A phenylalanine on a strand of the cystatin-B-like protein from the loach Misgurnus anguillicaudatus offered a binder something inviting: a flat, greasy ring to lean on. The surrounding site mixed other aromatic side chains with charged loops and a stretch of helix.

The target sequence was: MASNWSSEKEATPEIQEICNRMKPFAEGSVGLTFSVFIAKQYIFQFNEDTHKMKYSIRVQGQDYYIHLEVAKSPVEELKFINCLLPRTADDPLPHF

The starting binder, a 112-residue nanobody, was: EVQLVESGGGLVQAGGSLRLSCVASGITFGDFGMAWYRQPPGNERDWVATIVDDETYYADSVKGRFTVSRDNAKNTLYLQMNSLEPEDTATYYCWDFFREIWGQGTLVTVSS

Backbone model:
Amino acid sequence: MASNWSSEKEATPEIQEICNRMKPFAEGSVGLTFSVFIAKQYIFQFNEDTHKMKYSIRVQGQDYYIHLEVAKSPVEELKFINCLLPRTADDPLPHF
Amino acid sequence: EVQLVESGGGLVQAGGSLRLSCVASGITFGDFGMAWYRQPPGNERDWVATIVDDETYYADSVKGRFTVSRDNAKNTLYLQMNSLEPEDTATYYCWDFFREIWGQGTLVTVSS
């Protein structure tokens, strides 16, 4: 049973490291290279049945914001789900 | 070298309480996510509790009896276990989601 999505949290060094790991996948998905890729805020959802963690992260790019969607579980590696752009700082982080 | 070391296990009577600790060495805890799992004798590891930032989640079998918490200044994750039952007998492990590492485990035995 999935929990509700969290309130917005300020990015931490761990969230930035997640973003760094997923950056090549995000670049590949949209055919772009991001010279600026700075995590700003995130929300998360923990699923109590599957123990899967989902993160929706607001990333600051050079000219626009990017919403990065990633997932992790104890038995699966960190996985890129989707990359949404262009976004503004005011666009709400997606639930997915 | 990064390690998680569990402690606080032991023999306790049913209805009793124990507090488990998981201490990290070689890293500083962040708010990303940590969990407790347990492995009853002869069985698979079962999820017990997860803490992410300041939000906590519990398996149905332990809700209302167990509390997960952490003290990032001490690099320590805690599991307070109250109203222990013989079915809680297991080796308890901590897990760090970000670094994907397990501790070595601490044995809890609950006698009737």

All structures and outcomes here were predicted by computer, not measured at the bench. Numbering runs sequentially along each chain, without an antibody scheme. Each candidate was made from the best design so far, the parent, and its mutations were kept only if it improved on that parent.

The first candidate was F32R+Y57K. In CDR1, Phe32 rested against the target's Glu14, Ile15, Ile18 and Tyr55, while Tyr57 in CDR2 met the target's Ser3, Glu48 and that inviting ring, Phe46. Next to the parent, this variant was predicted to bind far worse. No reliable bound arrangement emerged, plausibly because two aromatic rings beside greasy surfaces had become flexible, charged chains.

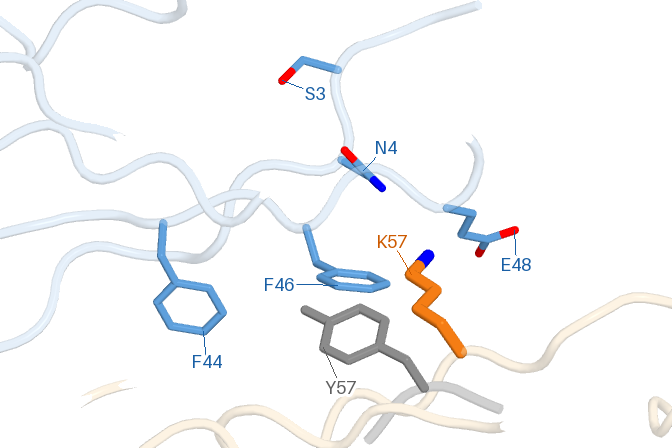
Y57K near target Ser3, Phe44, Phe46 and Glu48, with the old side chain gray, the new one orange and target residues blue. Only one of the repeated predictions is pictured each time, with dashes for its possible hydrogen bonds; the text counts only contacts that most of the models share.

G33R+F97M changed Gly33, which had no steady partner, and Phe97 in CDR3, which grazed target Phe46, His51, Lys72 and Pro74. This candidate was a weaker binder in the prediction and could not be placed with confidence. Arginine may have needed more room than the glycine position offered.

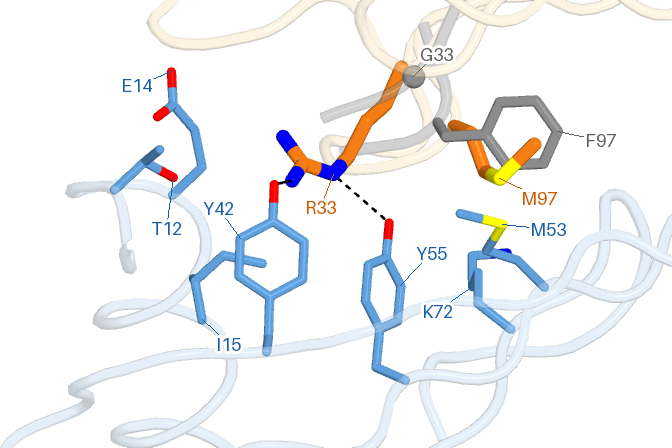
F97M and G33R with target Glu14, Tyr42, Met53, Tyr55 and Lys72.

F98V+E100Q stayed within CDR3, where Phe98 lay against target Glu14 and Glu17, and Glu100 formed a salt bridge with target Lys72. This form was expected to grip less tightly. Its position on the target was uncertain, and losing either the broad ring or the charge pair could have been responsible.

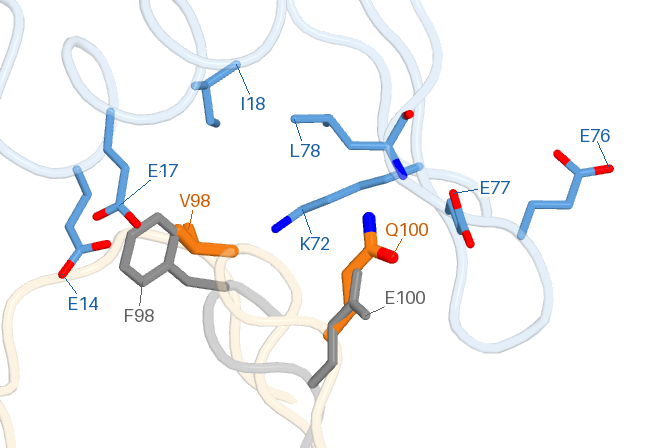
E100Q and F98V with target Glu14, Glu17, Ile18 and Lys72.

Next came D53V+R99H. Asp53 had a salt bridge to target Lys9, and Arg99 only brushed target Glu14. Bearing these mutations, the nanobody bound with about the same computed strength. Val53 settled against target Phe44, while His99 found no lasting contact. New hydrophobic packing may have paid for the lost salt bridge.

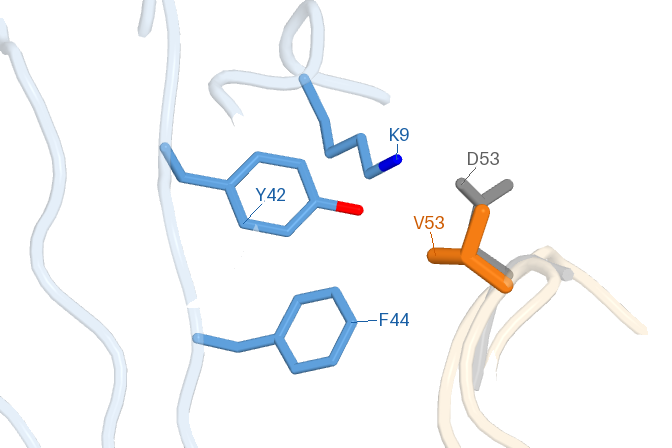
D53V beside target Lys9, Tyr42 and Phe44.

F32E+F98W replaced both phenylalanines facing the target helix around Glu14. Compared with the parent, the variant was predicted to bind about equally well. Glu32 made no steady contact, but Trp98 reached target Glu14, Ile15, Ile18, Tyr42 and Tyr55 and made a backbone hydrogen bond with Lys72. The larger ring apparently covered the patch that Phe32 had vacated.

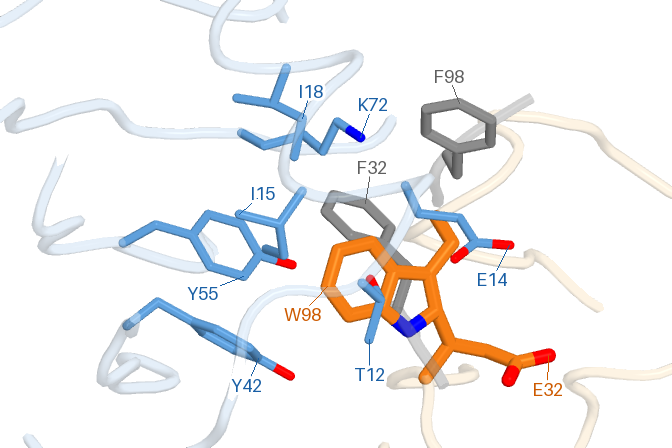
F98W and F32E among target Glu14, Ile15, Ile18, Tyr42, Tyr55 and Lys72.

Y57D+F98I altered the tyrosine on target Phe46 and Glu48, along with the phenylalanine on target Glu14 and Glu17. The result was a far weaker predicted binder, with no dependable placement. Aspartate may have been repelled by Glu48, and branched isoleucine was probably a poor stand-in for a flat ring.

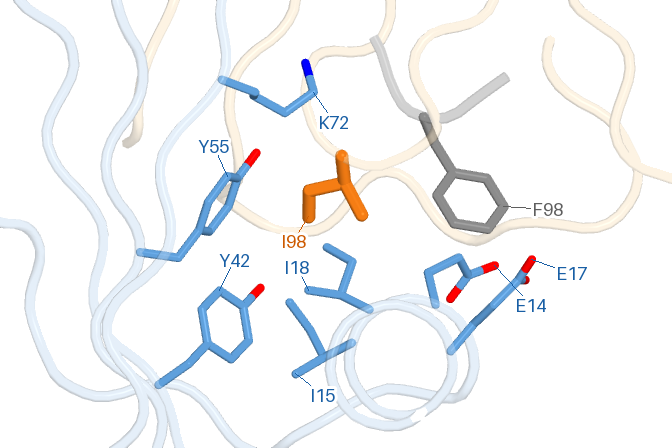
F98I near target Glu14, Ile15, Glu17 and Ile18.

Y57F+F97W revisited Tyr57, on target Ser3, Phe46 and Glu48, and the lightly engaged Phe97. This form gripped about as tightly as the parent when modelled. Phe57 leaned on target Phe44 and Phe46, and Trp97 spread over target Phe46, His51, Met53 and Lys72 through Pro74. The added contacts brought no clear gain, though the result suggested that position 57 could spare its hydroxyl.

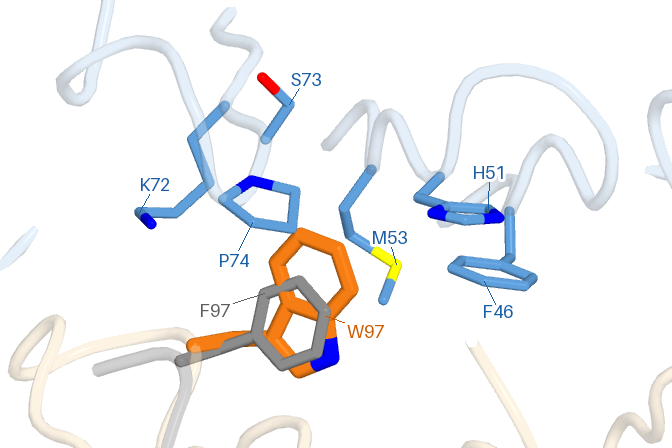
F97W with target Phe46, His51, Met53, Lys72, Ser73 and Pro74.

T28I+G30S changed two CDR1 residues near target Glu14, which Thr28 skimmed and Gly30 held through a backbone hydrogen bond. With these mutations, predicted binding strength was essentially unchanged. Ile28 remained peripheral, and Ser30 traded the hydrogen bond for packing against Glu14, seemingly an even exchange.

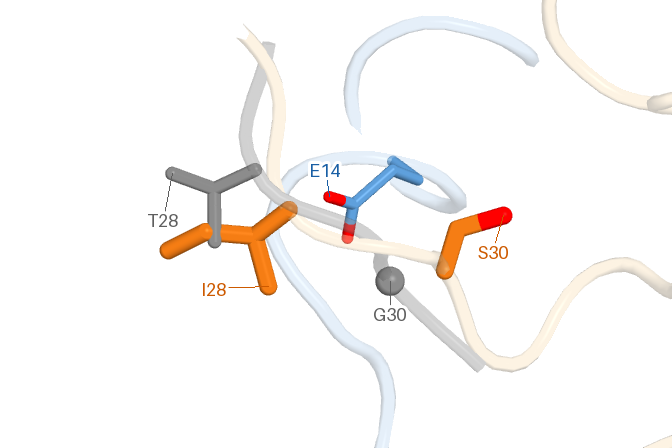
G30S and T28I beside target Glu14.

F97Y+F98Y added hydroxyls to the CDR3 rings near target Pro74 and Glu17, respectively. Next to the parent, the variant was expected to bind about as well. Tyr97 hydrogen-bonded to the backbone of target His51 and pressed on Met53 and Lys72 through Pro74, while Tyr98 met target Glu17 and Ile18. Keeping both rings probably preserved what mattered.

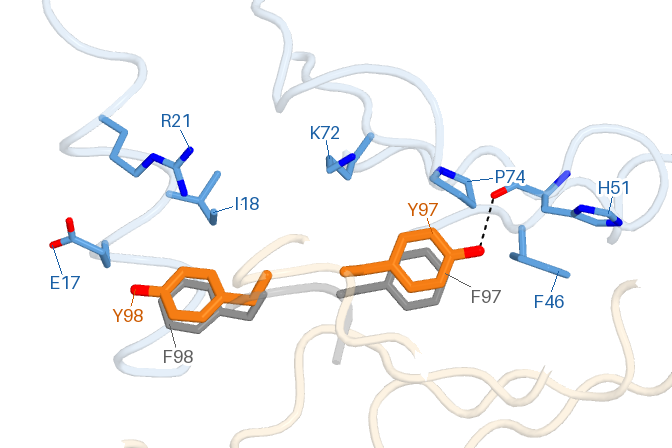
F97Y and F98Y with target Glu17, Ile18, His51, Lys72 and Pro74.

In T50D+Y58I, the outgoing Thr50 sat against target Phe46, and Tyr58 just reached target Glu48. This candidate was computed to be a much weaker binder, and no convincing complex formed. A likely cause was the cost of pulling a charged aspartate out of water to face Phe46, although Ile58 may have contributed.

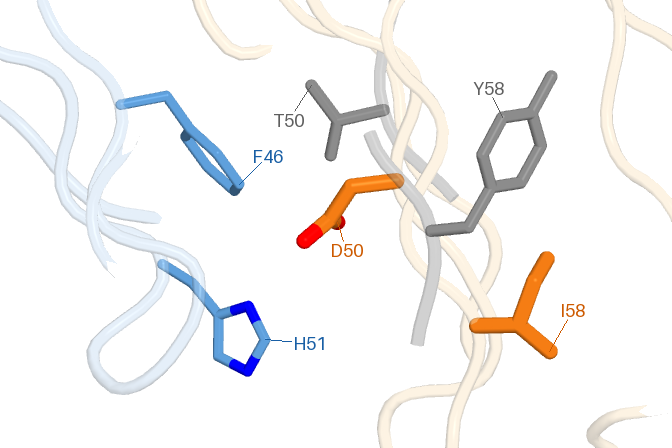
T50D and Y58I with target Phe46 and His51.

F32V+D53A shrank Phe32, on the target helix and Tyr55, and Asp53, the partner of target Lys9. This form was predicted to grip more tightly and became the parent. Val32 both packed against and made backbone hydrogen bonds with target Glu14 and Tyr55, while Ala53 made only glancing contacts. The binder's Asp31 gained a backbone hydrogen bond to Glu14, and its Phe98 reached target Arg21. A smaller side chain may have let the CDR1 backbone approach, though neither mutation was tested alone.

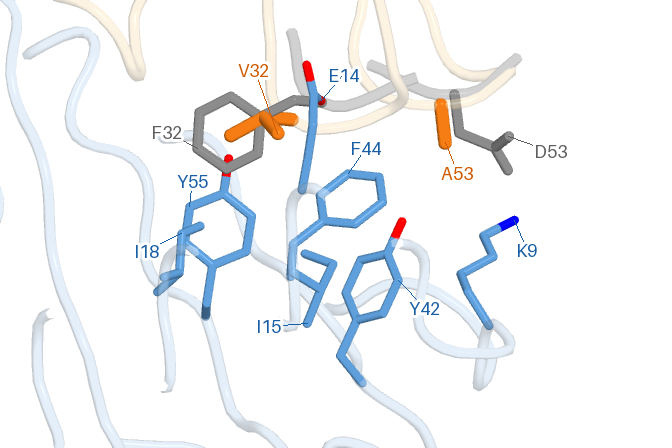
F32V and D53A with target Lys9, Glu14, Tyr42, Phe44 and Tyr55.

G33R+Y57F followed. Gly33 now grazed target Tyr55, and Tyr57 covered target Ser3, Phe44, Phe46 and Glu48. Bearing this pair, the nanobody was expected to bind less strongly. Arg33 reached target Met53 and Phe57 kept most of its packing, but binder residues 30 to 32 lost their backbone hydrogen bonds to target Glu14. Bulk at position 33 probably displaced the loop.

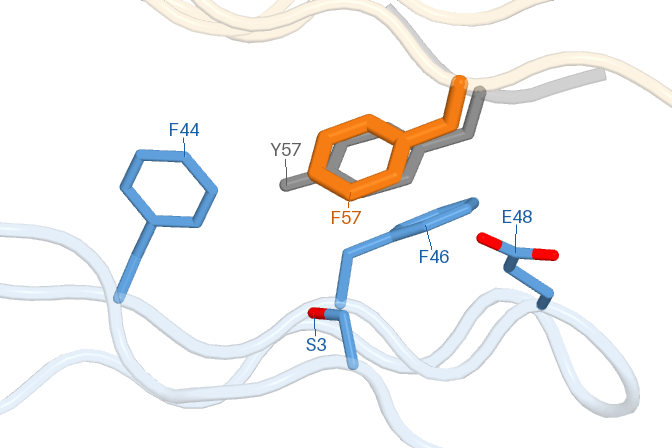
Y57F against target Ser3, Phe44, Phe46 and Glu48.

D31L+T50L put leucines in place of Asp31, which touched target Thr12 and Glu14, and Thr50, on target Phe46. Relative to the parent, the variant bound about equally well in the prediction. Leu31 kept the same contacts, and Leu50 added target Met53. Position 50 thus appeared to accept a greasy side chain more readily than a charged one.

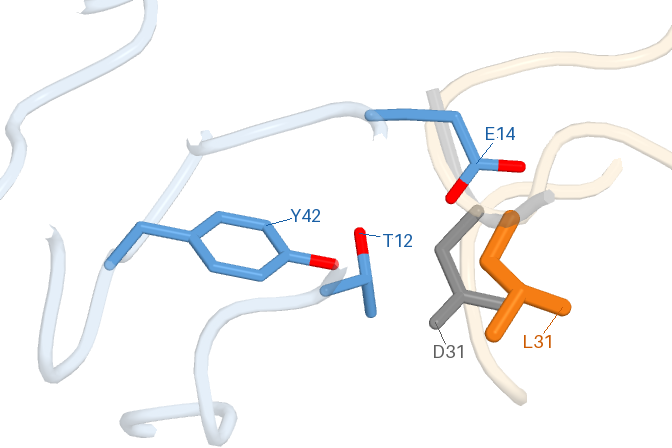
D31L near target Thr12, Glu14 and Tyr42.

G33D+A53F enlarged Gly33, at the edge of target Tyr55, and Ala53, which skimmed target Lys9, Tyr42 and Phe44. This candidate was a weaker predicted binder. Asp33 hydrogen-bonded to Tyr55 and Phe53 packed against the residues alanine had skimmed, yet CDR1 again lost its backbone hydrogen bonds to target Glu14. The repeat suggested that the loop's shape depended on glycine.

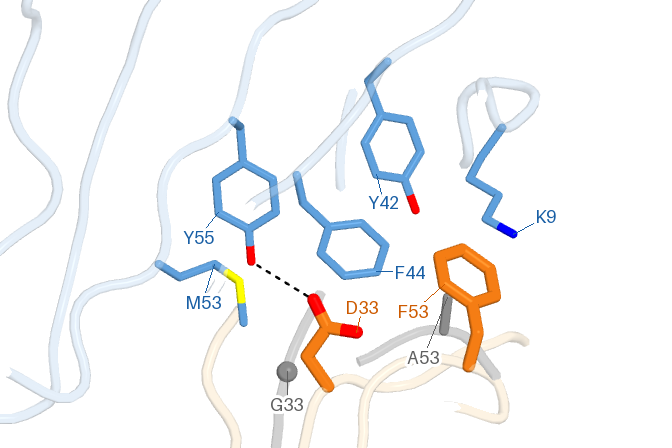
A53F and G33D with target Lys9, Tyr42, Phe44, Met53 and Tyr55.

F29L+Y58H changed Phe29 and Tyr58, which lightly touched target Glu14 and Glu48, respectively. This form was computed to grip far more tightly and took over as parent. Leu29 had no steady contact, and His58 still only brushed Glu48. Elsewhere, binder Asp31 gained a hydrogen bond to target Thr12 and binder Glu55 met target Ser6, but Asp31 also neared the like charge of Glu14, and binder Gly30 lost its hydrogen bond. These contacts did not explain so large a gain.

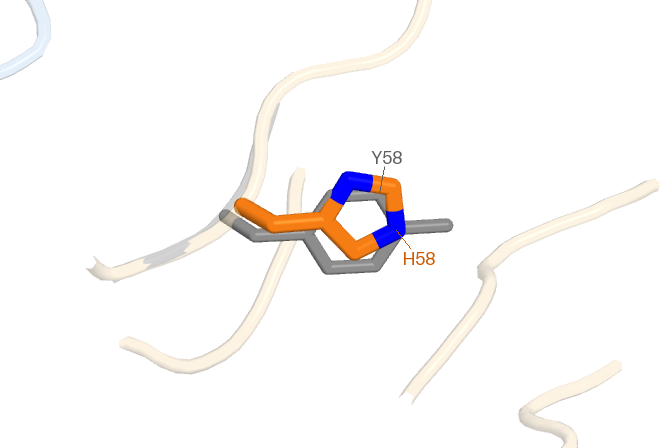
Y58H, with no target residue close enough to be drawn.

W95F+F97L trimmed Trp95, on target Pro74, and Phe97, by now resting on target Met53, Lys72, Ser73 and Pro74. With these mutations, the nanobody was predicted to bind more strongly, and both were kept. The smaller residues retained those partners, while binder Ala53 gained packing on target Phe44. Less bulk may have eased the overall fit, though the contacts left the reason unclear.

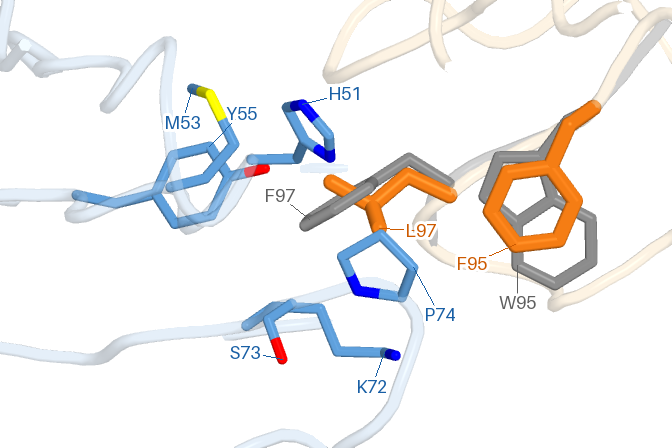
F97L and W95F with target His51, Met53, Lys72, Ser73 and Pro74.

That candidate was the best overall. It carried F29L+F32V+D53A+Y58H+W95F+F97L, had a confidently modelled interface and was predicted to bind far better than the starting nanobody.

Its sequence was: EVQLVESGGGLVQAGGSLRLSCVASGITLGDVGMAWYRQPPGNERDWVATIVADETYHADSVKGRFTVSRDNAKNTLYLQMNSLEPEDTATYYCFDLFREIWGQGTLVTVSS

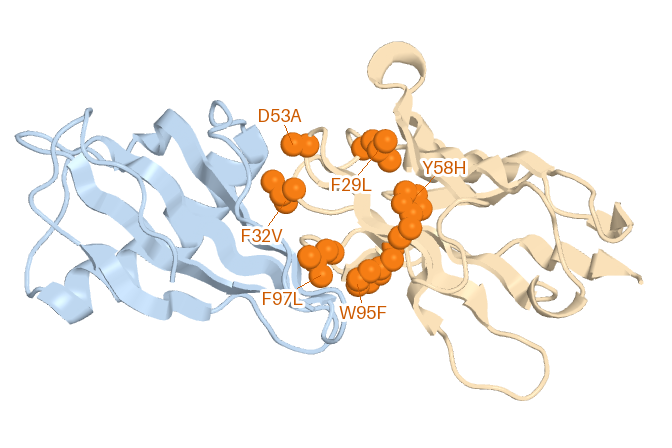
The final complex, with the target pale blue, the binder pale orange and side chains that differ from the start as orange spheres.

The predictions favored uncharged cover for the target's Phe44, Phe46 and Met53: an aromatic ring at binder position 57 and threonine or leucine at 50, alongside the unmutated Trp47 and Val52. At the target helix, they favored a ring at binder position 98 and a CDR1 backbone within hydrogen-bonding reach of Glu14, with a compact valine at 32 and glycine at 33. The binder's Phe95 and Leu97 suited the target's Pro74 region, and its Leu29, Ala53 and His58 accompanied gains. Salt bridges to target Lys9, Glu14, Glu48 and Lys72 completed the interface.

Because mutations came in pairs, these individual preferences remained inferences. The changes the predictions argued against were a charge at binder position 57, aspartate at 50, a branched aliphatic residue at 98, and arginine or aspartate in place of Gly33, even when they brought new contacts.